# Shaping a Minibinder Against Ribosomal Protein uL23

Our starting design is a helical minibinder of 86 residues. It lays its first helix across the strands and a neighboring helix of the target, the large ribosomal subunit protein uL23 from the Parcubacteria group, while its third helix supports one edge.

Target sequence: MAQIAHNIKRSSQMLIKPHITERASILSEKGAYVFVASERATKRDIAHAVKELYNVTPVKVNVISVPSKRRIGRRGIRGVRPGFKKAIIFLKPGEKIDLG

Starting design: SEDEEDELRLYFEAFVSLLDHYIDYYAGGSPRIKRLLRKLMRIKEEIRRALNRLAREGFRDRIVRRIRRLIREADEILKEIEREAQ

Predicted complex (target, then binder):
Amino acid sequence: MAQIAHNIKRSSQMLIKPHITERASILSEKGAYVFVASERATKRDIAHAVKELYNVTPVKVNVISVPSKRRIGRRGIRGVRPGFKKAIIFLKPGEKIDLG
Amino acid sequence: SEDEEDELRLYFEAFVSLLDHYIDYYAGGSPRIKRLLRKLMRIKEEIRRALNRLAREGFRDRIVRRIRRLIREADEILKEIEREAQ
Repeated sequence: MAQIAHNIKRSSQMLIKPHITERASILSEKGAYVFVASERATKRDIAHAVKELYNVTPVKVNVISVPSKRRIGRRGIRGVRPGFKKAIIFLKPGEKIDLG
Repeated sequence: SEDEEDELRLYFEAFVSLLDHYIDYYAGGSPRIKRLLRKLMRIKEEIRRALNRLAREGFRDRIVRRIRRLIREADEILKEIEREAQ
């Protein structure tokens, strides 16, 4: 049971959070929604997560990869900002998701 | 700032994707809709060329203003497509 539940929810864990900004709200008026997603997420993972979380099936999913960034932290210690993806979800024109 | 530039880049790329979505979704429409889609395709190409320049040359104000103007023009066409499809 735990292994099955883990596998079933794996795709939804690839979608981290909605990207809510003033400009994203303009896109949502036209049926386009922006999310922050895991660097490892595929278009299929994201579409599946959206269906699970919001009960809609996207017509199209586009992904923008943001690569990891090397940085030097305090006291010169080297670190890495992990990479991530921004996903753009398209619904039928006029169809909406209520993000809050 | 870097955060503002990242947000603008995201918005511009997302808007281009929105144009692609409209073009695909309405591709089988009336002759009037097809004419509107051709205008969108031209504007999309202009935005893509300007985005390539931003990537090469950085966030120059003149390029950003051009993209914003093109987006406003495209948005009017999107509204017209929506009215025509109703």

Along that first helix, the binder's Leu10, Tyr11, Ala14 and Leu18 rest against the target's Lys86, Leu27, Ile88 and Phe90, respectively. Farther along, its Tyr25 and Tyr26 meet the target's loop residue Pro93.

Every structure and binding effect we discuss is computed rather than measured. Each step mutates the baseline, our best design so far.

## 1. L10E, Y11E and Y26M

We begin with three mutations. The binder's Leu10 leans on the target's Lys86, its Tyr11 on Arg23 and Leu27, and its Tyr26 on Pro93.

This variant's predicted engagement with the target fades, so we keep the starting design. Glu10 and Glu11 form salt bridges with the target's Lys86 and Arg23, but position 11 gives up Leu27, and both Met26 and Tyr25 lose hold of Pro93. The new charge pairs probably cannot repay the lost packing, though we cannot separate the mutations.

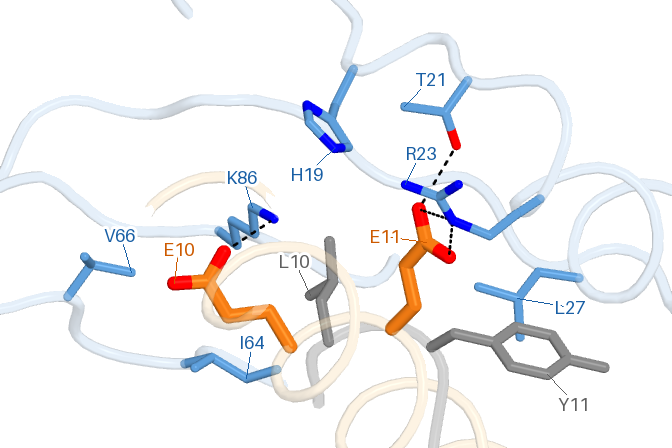
L10E and Y11E near the target's Arg23, Leu27 and Lys86, with old side chains in gray, new ones in orange and target residues in blue. These views use one predicted model apiece and draw its polar contacts as dashes; the text follows the consensus of the predictions, so the two can differ.

## 2. H21M, Y26I and D75T

The binder's His21 touches the target's Val59 and Phe90 and hydrogen-bonds to the backbone of Leu91. Its Tyr26 meets Pro93, and its Asp75 pairs with Lys30.

If these mutations are introduced, binding is expected to weaken, and we leave them behind. The model finds no reliable placement for this binder. Methionine cannot reproduce the histidine's hydrogen bond and threonine has no charge, but any of the three could be responsible.

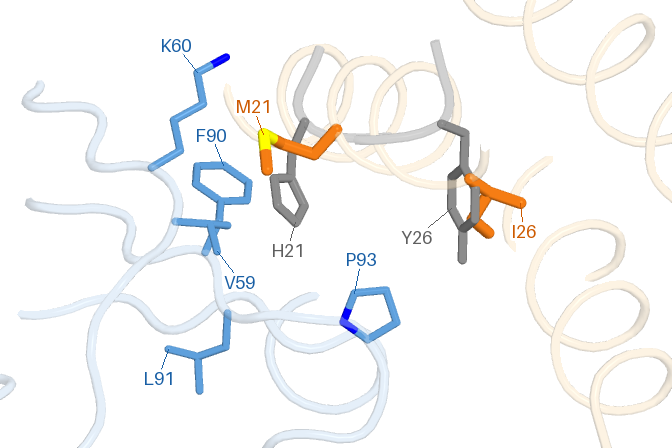
H21M and Y26I near the target's Val59, Phe90, Leu91 and Pro93.

## 3. L10F

Now we change the binder's Leu10 alone. Its only partner on the target is Lys86.

With L10F, the binder ends up binding better in the prediction, and this becomes our baseline. Phe10 keeps Lys86 and also reaches the target's Val34, Ile64 and Ile88. The larger ring apparently covers a hydrophobic patch on the strands that leucine leaves open.

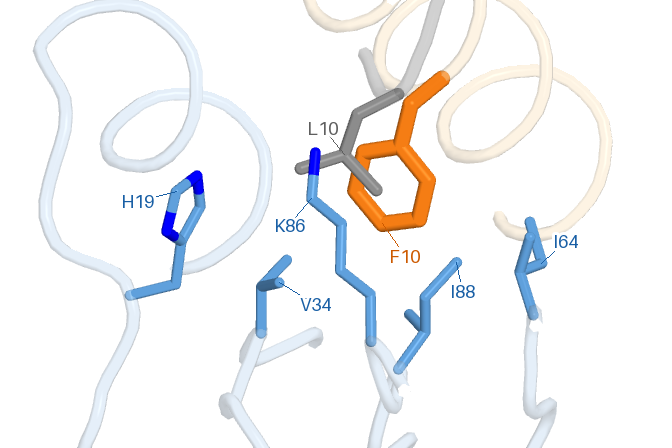
L10F beside the target's Val34, Ile64, Lys86 and Ile88.

## 4. E7S

In this baseline, the binder's Glu7 hydrogen-bonds to the target's His19 and forms a salt bridge with Lys86.

In terms of predicted binding, E7S is a setback, and Glu7 stays. Serine merely grazes the target's Arg23. Short and uncharged, it seems unable to serve either of the glutamate's partners.

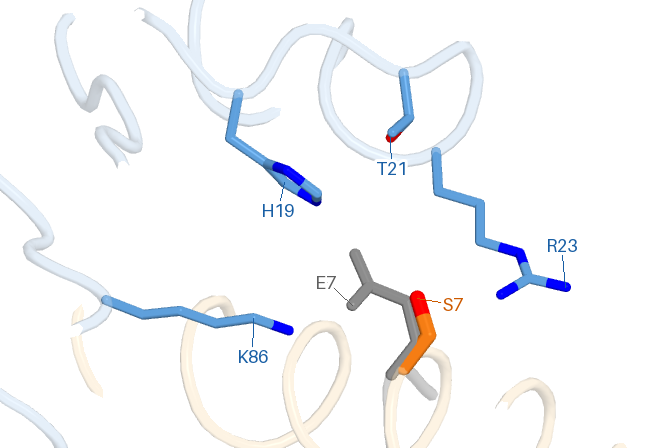
E7S with the target's His19, Arg23 and Lys86.

## 5. F10Y, Y11K and L18K

These mutations run along the binder's first helix. Phe10 covers the target's strand patch, Tyr11 lies against the target's Arg23 and Leu27, and Leu18 against Leu27, Lys30 and Phe90.

Bearing all three, the binder is predicted to bind far less strongly, and the baseline stands. No dependable bound arrangement emerges. Plausibly, a hydroxyl and two positive charges sit badly on a greasy surface rimmed with basic residues, although we cannot apportion the blame.

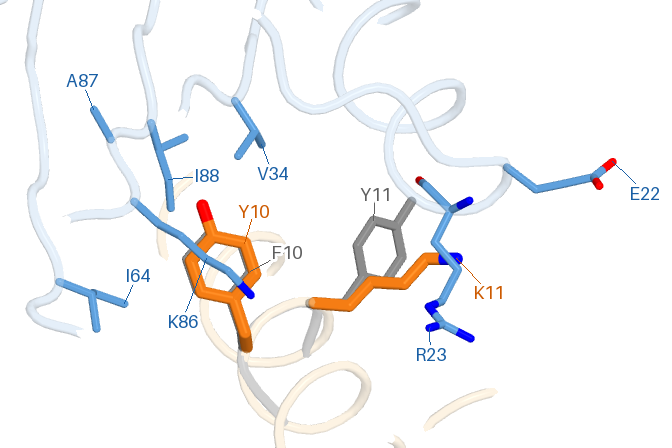
F10Y and Y11K, laid onto the earlier design's pose, near the target's Arg23, Val34, Ile64, Lys86 and Ile88.

## 6. I71V

Over in the binder's third helix, Ile71 has no consistent contact with the target.

Modelled in complex, the I71V variant seems no different as a binder, so we keep isoleucine. Valine also stays clear of the target, which is probably why losing one carbon matters so little.

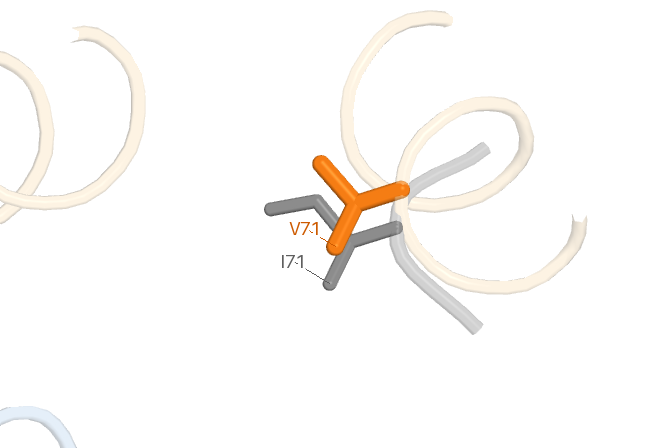
I71V, with no target residue close enough to be drawn.

## 7. D20E

The binder's Asp20, on the first helix, only brushes the target's Lys60.

The D20E variant's engagement with the target is expected to remain steady, and we do not adopt it. You might imagine the longer acid securing a salt bridge, but its contact with the lysine is just as faint.

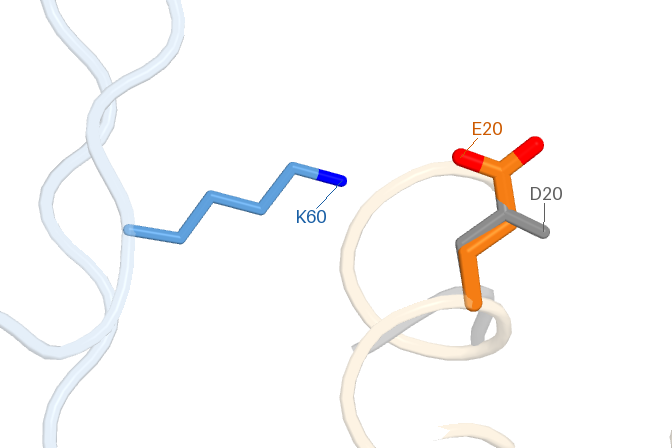
D20E beside the target's Lys60.

## 8. D3T

Near the binder's amino terminus, Asp3 forms a salt bridge with the target's Lys69.

If D3T is introduced, predicted binding stays about the same, and we retain Asp3. Threonine finds no lasting partner, but the binder's Glu2 and Glu4 pick up the target's Lys86 and Arg23. These neighboring acids may make up the difference.

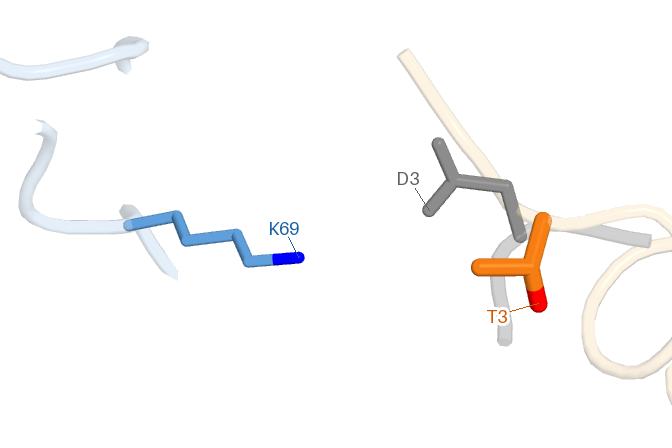
D3T beside the target's Lys69.

## 9. L8Y, F10E and Y11K

The binder's Leu8 rests on the target's Arg23, its Phe10 on the strand patch, and its Tyr11 on Arg23 and Leu27.

As for this trio, the binder ends up binding worse in the model, so none is kept. Tyr8 loses contact, and Lys11 shifts to the target's Ile20. Glu10 engages the target's His19 and Lys86, while the binder's Glu7 loses both. Despite some new contacts elsewhere, uncovering Val34, Ile64 and Ile88 on the target is a likely cost, though no mutation is isolated here.

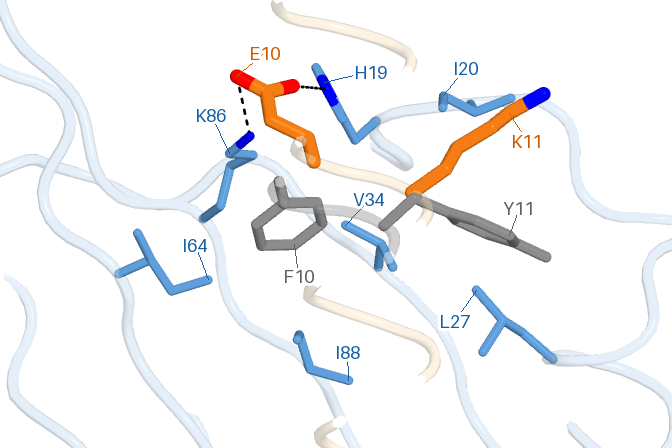
F10E and Y11K among the target's His19, Ile20, Leu27, Val34, Ile64, Lys86 and Ile88.

## 10. D20N

We return to the binder's Asp20 and its glancing contact with the target's Lys60, this time removing the charge.

For predicted binding, D20N is neither a gain nor a loss, and the baseline is unchanged. Asparagine skims the same lysine. With both glutamate and asparagine tolerated, this position appears to contribute little.

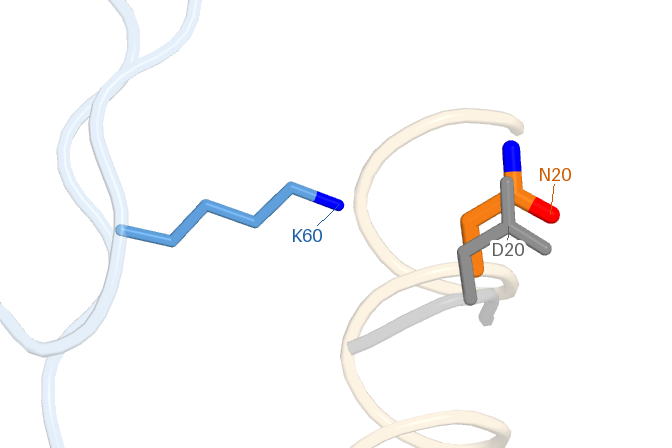
D20N beside the target's Lys60.

## 11. L18I

The binder's Leu18 nestles among the target's Leu27, Lys30 and Phe90. Isoleucine offers the same atoms, branched differently.

Bearing L18I, the binder is expected to hold the target less strongly, so leucine stays. Ile18 keeps those partners and adds the target's Ala32, while the binder's Ala14 gains Leu27. The contacts do not explain the loss; perhaps branching next to the backbone suits this helix less well.

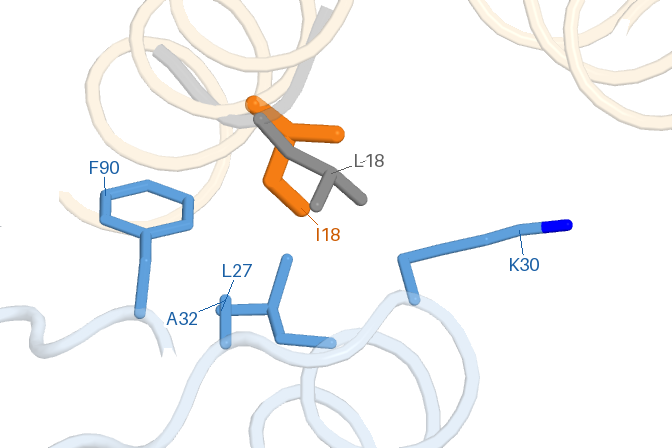
L18I among the target's Leu27, Lys30, Ala32 and Phe90.

## 12. Y25W, D75R and K79Q

The binder's Tyr25 lies against the target's Lys92 and Pro93. On its third helix, Asp75 pairs with the target's Lys30, which Lys79 hardly reaches.

Modelled with the target, this variant is seemingly a stronger binder, and all three mutations enter the baseline. Trp25 keeps the loop contacts and adds the target's Val59. Arg75 lies on the target's Ile26 and pairs with Glu29, while Gln79 remains marginal. The binder's Glu82 takes over the bridge to Lys30, and its Phe15 meets Leu27. The broader ring and the rearranged charges may both help, but the credit belongs to the set.

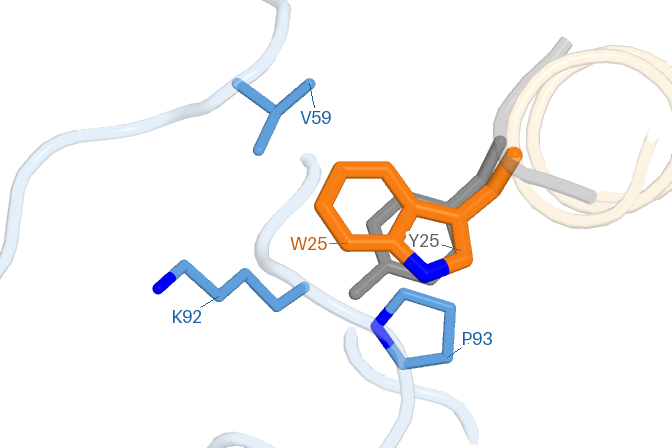
Y25W against the target's Val59, Lys92 and Pro93.

## 13. A14W

In the middle of the binder's first helix, little Ala14 touches the target's Ile88.

The A14W variant's computed engagement with the target falls sharply, and we keep alanine. Trp14 reaches the target's Leu27, Val34, Ile64, Lys86 and Ile88, but the binder's Phe10 loses Ile88 and its Phe15 loses Leu27. The bulky ring probably crowds a surface its neighbors already cover.

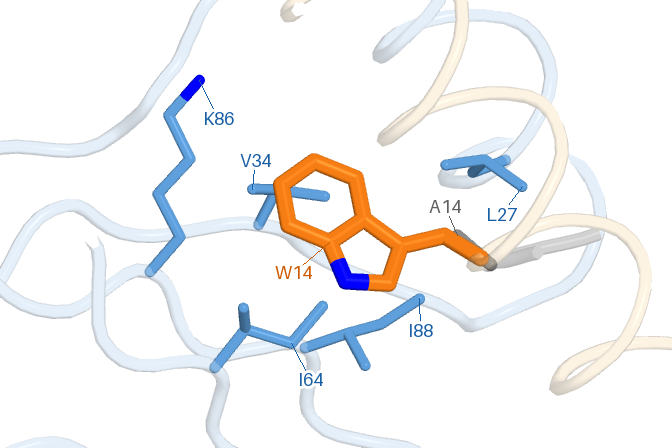
A14W among the target's Leu27, Val34, Ile64, Lys86 and Ile88.

## 14. E82K

Here we reverse the charge of the binder's Glu82, currently paired with the target's Lys30.

If E82K is introduced, the prediction is that binding weakens, so Glu82 remains. Lys82 has no stable partner. The binder's Gln79 now hydrogen-bonds to Lys30, apparently an inadequate substitute for an opposite charge.

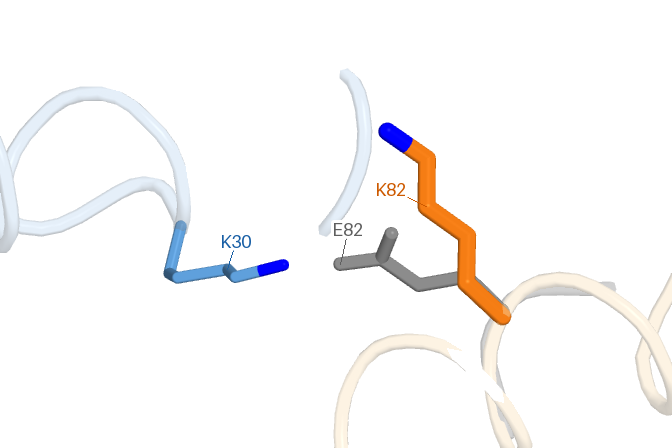
E82K near the target's Lys30.

## 15. Y11G, Y26F and E82W

The binder's Tyr11 covers the target's Arg23 and Leu27, its Tyr26 touches Pro93, and its Glu82 pairs with Lys30.

With these mutations, the binder ends up with much worse predicted binding, and we discard them. The model cannot settle on a pose. Glycine removes a packing side chain and tends to loosen helices, while tryptophan cannot form the salt bridge. Either could matter, and Y26F is never tested alone.

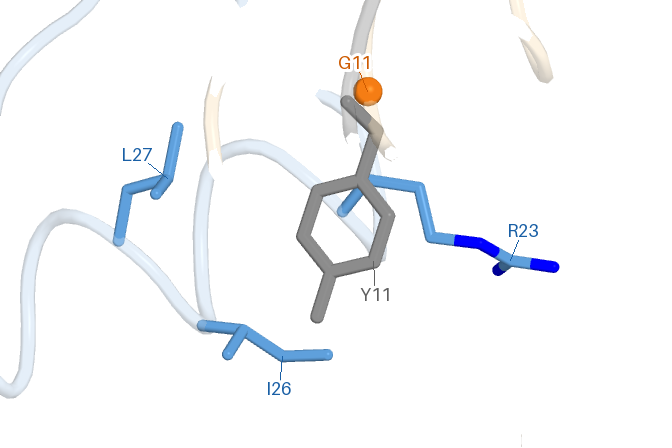
Y11G near the target's Arg23, Ile26 and Leu27.

## 16. E7M

We revisit the binder's Glu7, partner to the target's His19 and Lys86, with a long, nonpolar side chain.

In terms of modelled binding, E7M is a step backward, and we keep glutamate. Methionine rests against His19 but makes neither polar interaction. Taken with serine, this suggests that the carboxylate matters here and that reach alone is insufficient.

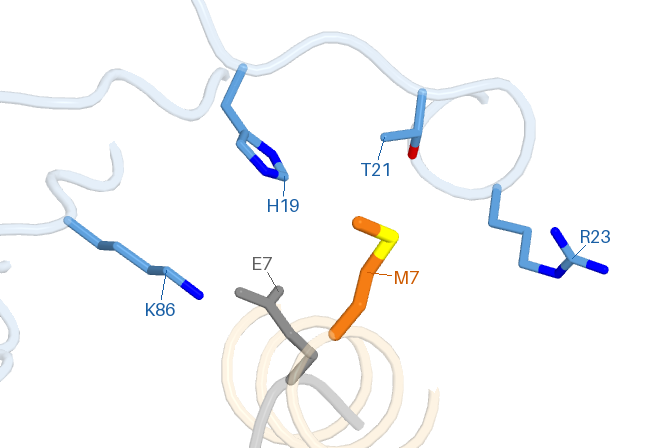
E7M with the target's His19, Arg23 and Lys86.

## 17. R68E

On the binder's third helix, Arg68 sits close to the target's Arg23.

Bearing R68E, the binder is predicted to bind more strongly, and we carry it forward. Glu68 forms a salt bridge with that arginine. The benefit likely comes from exchanging a repulsion between positive charges for an attraction.

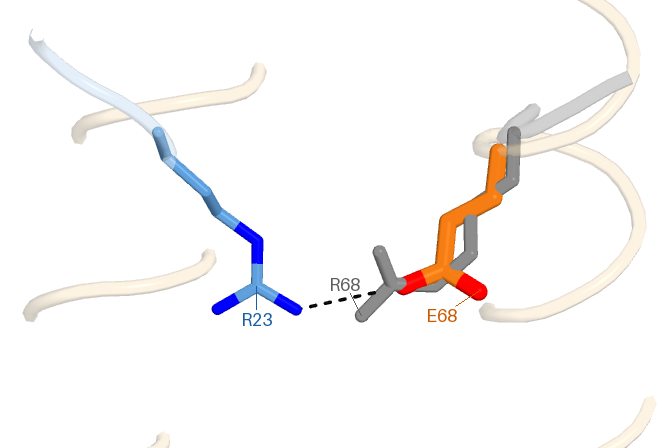
R68E facing the target's Arg23.

## 18. Y11F

This mutation removes only the hydroxyl from the binder's Tyr11, which lies on the target's Arg23 and Leu27.

In the modelled complex, the Y11F variant appears to bind about as well as the baseline, so tyrosine stays. Phe11 keeps both partners and adds the target's Ile26, while the binder's Glu68 loses its bridge to Arg23. These changes may offset each other, and the hydroxyl seems dispensable.

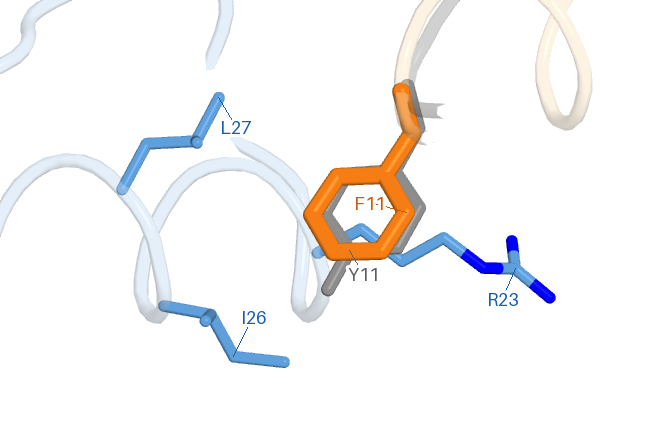
Y11F beside the target's Arg23, Ile26 and Leu27.

## What this target wants

Our best design comes from step 17 and carries L10F, Y25W, R68E, D75R and K79Q. Its interface is modelled with confidence, and its predicted binding is far better than at the start.

Final design: SEDEEDELRFYFEAFVSLLDHYIDWYAGGSPRIKRLLRKLMRIKEEIRRALNRLAREGFRDRIVRRIERLIREAREILQEIEREAQ

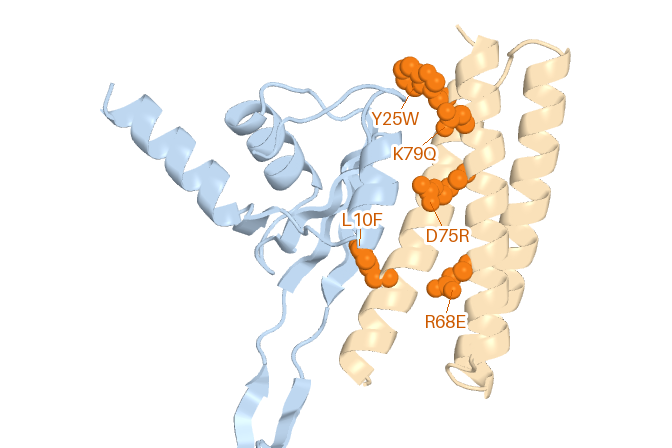
The whole final complex, with the target in pale blue, the binder in pale orange and side chains that differ from the start as orange spheres.

The predictions favor a closely fitted hydrophobic face on the binder's first helix: phenylalanine at 10 over the target's Val34, Ile64 and Ile88, an aromatic ring at 11, small alanine at 14, and leucine at 18. Toward the far end, the best model retains the binder's Ser17 and His21, which hydrogen-bond to the target's Asn62 and Leu91 backbone, with Trp25 and Tyr26 against the target's Pro93.

Around that face, the predictions favor complementary charges: glutamate at binder position 7 for the target's His19 and Lys86, at 68 for Arg23, and at 82 for Lys30. The binder's Arg75 suits the target's Glu29, although it and Trp25 are supported only as part of a group. Binder positions 3, 20 and 71 tolerate the modest changes tried.

Finally, the predictions argue against putting charges into the hydrophobic face, forcing bulk into position 14, or pointing positive side chains at the target's Arg23 and Lys30. They favor side chains that fit beside their neighbors over those that simply touch more of the target.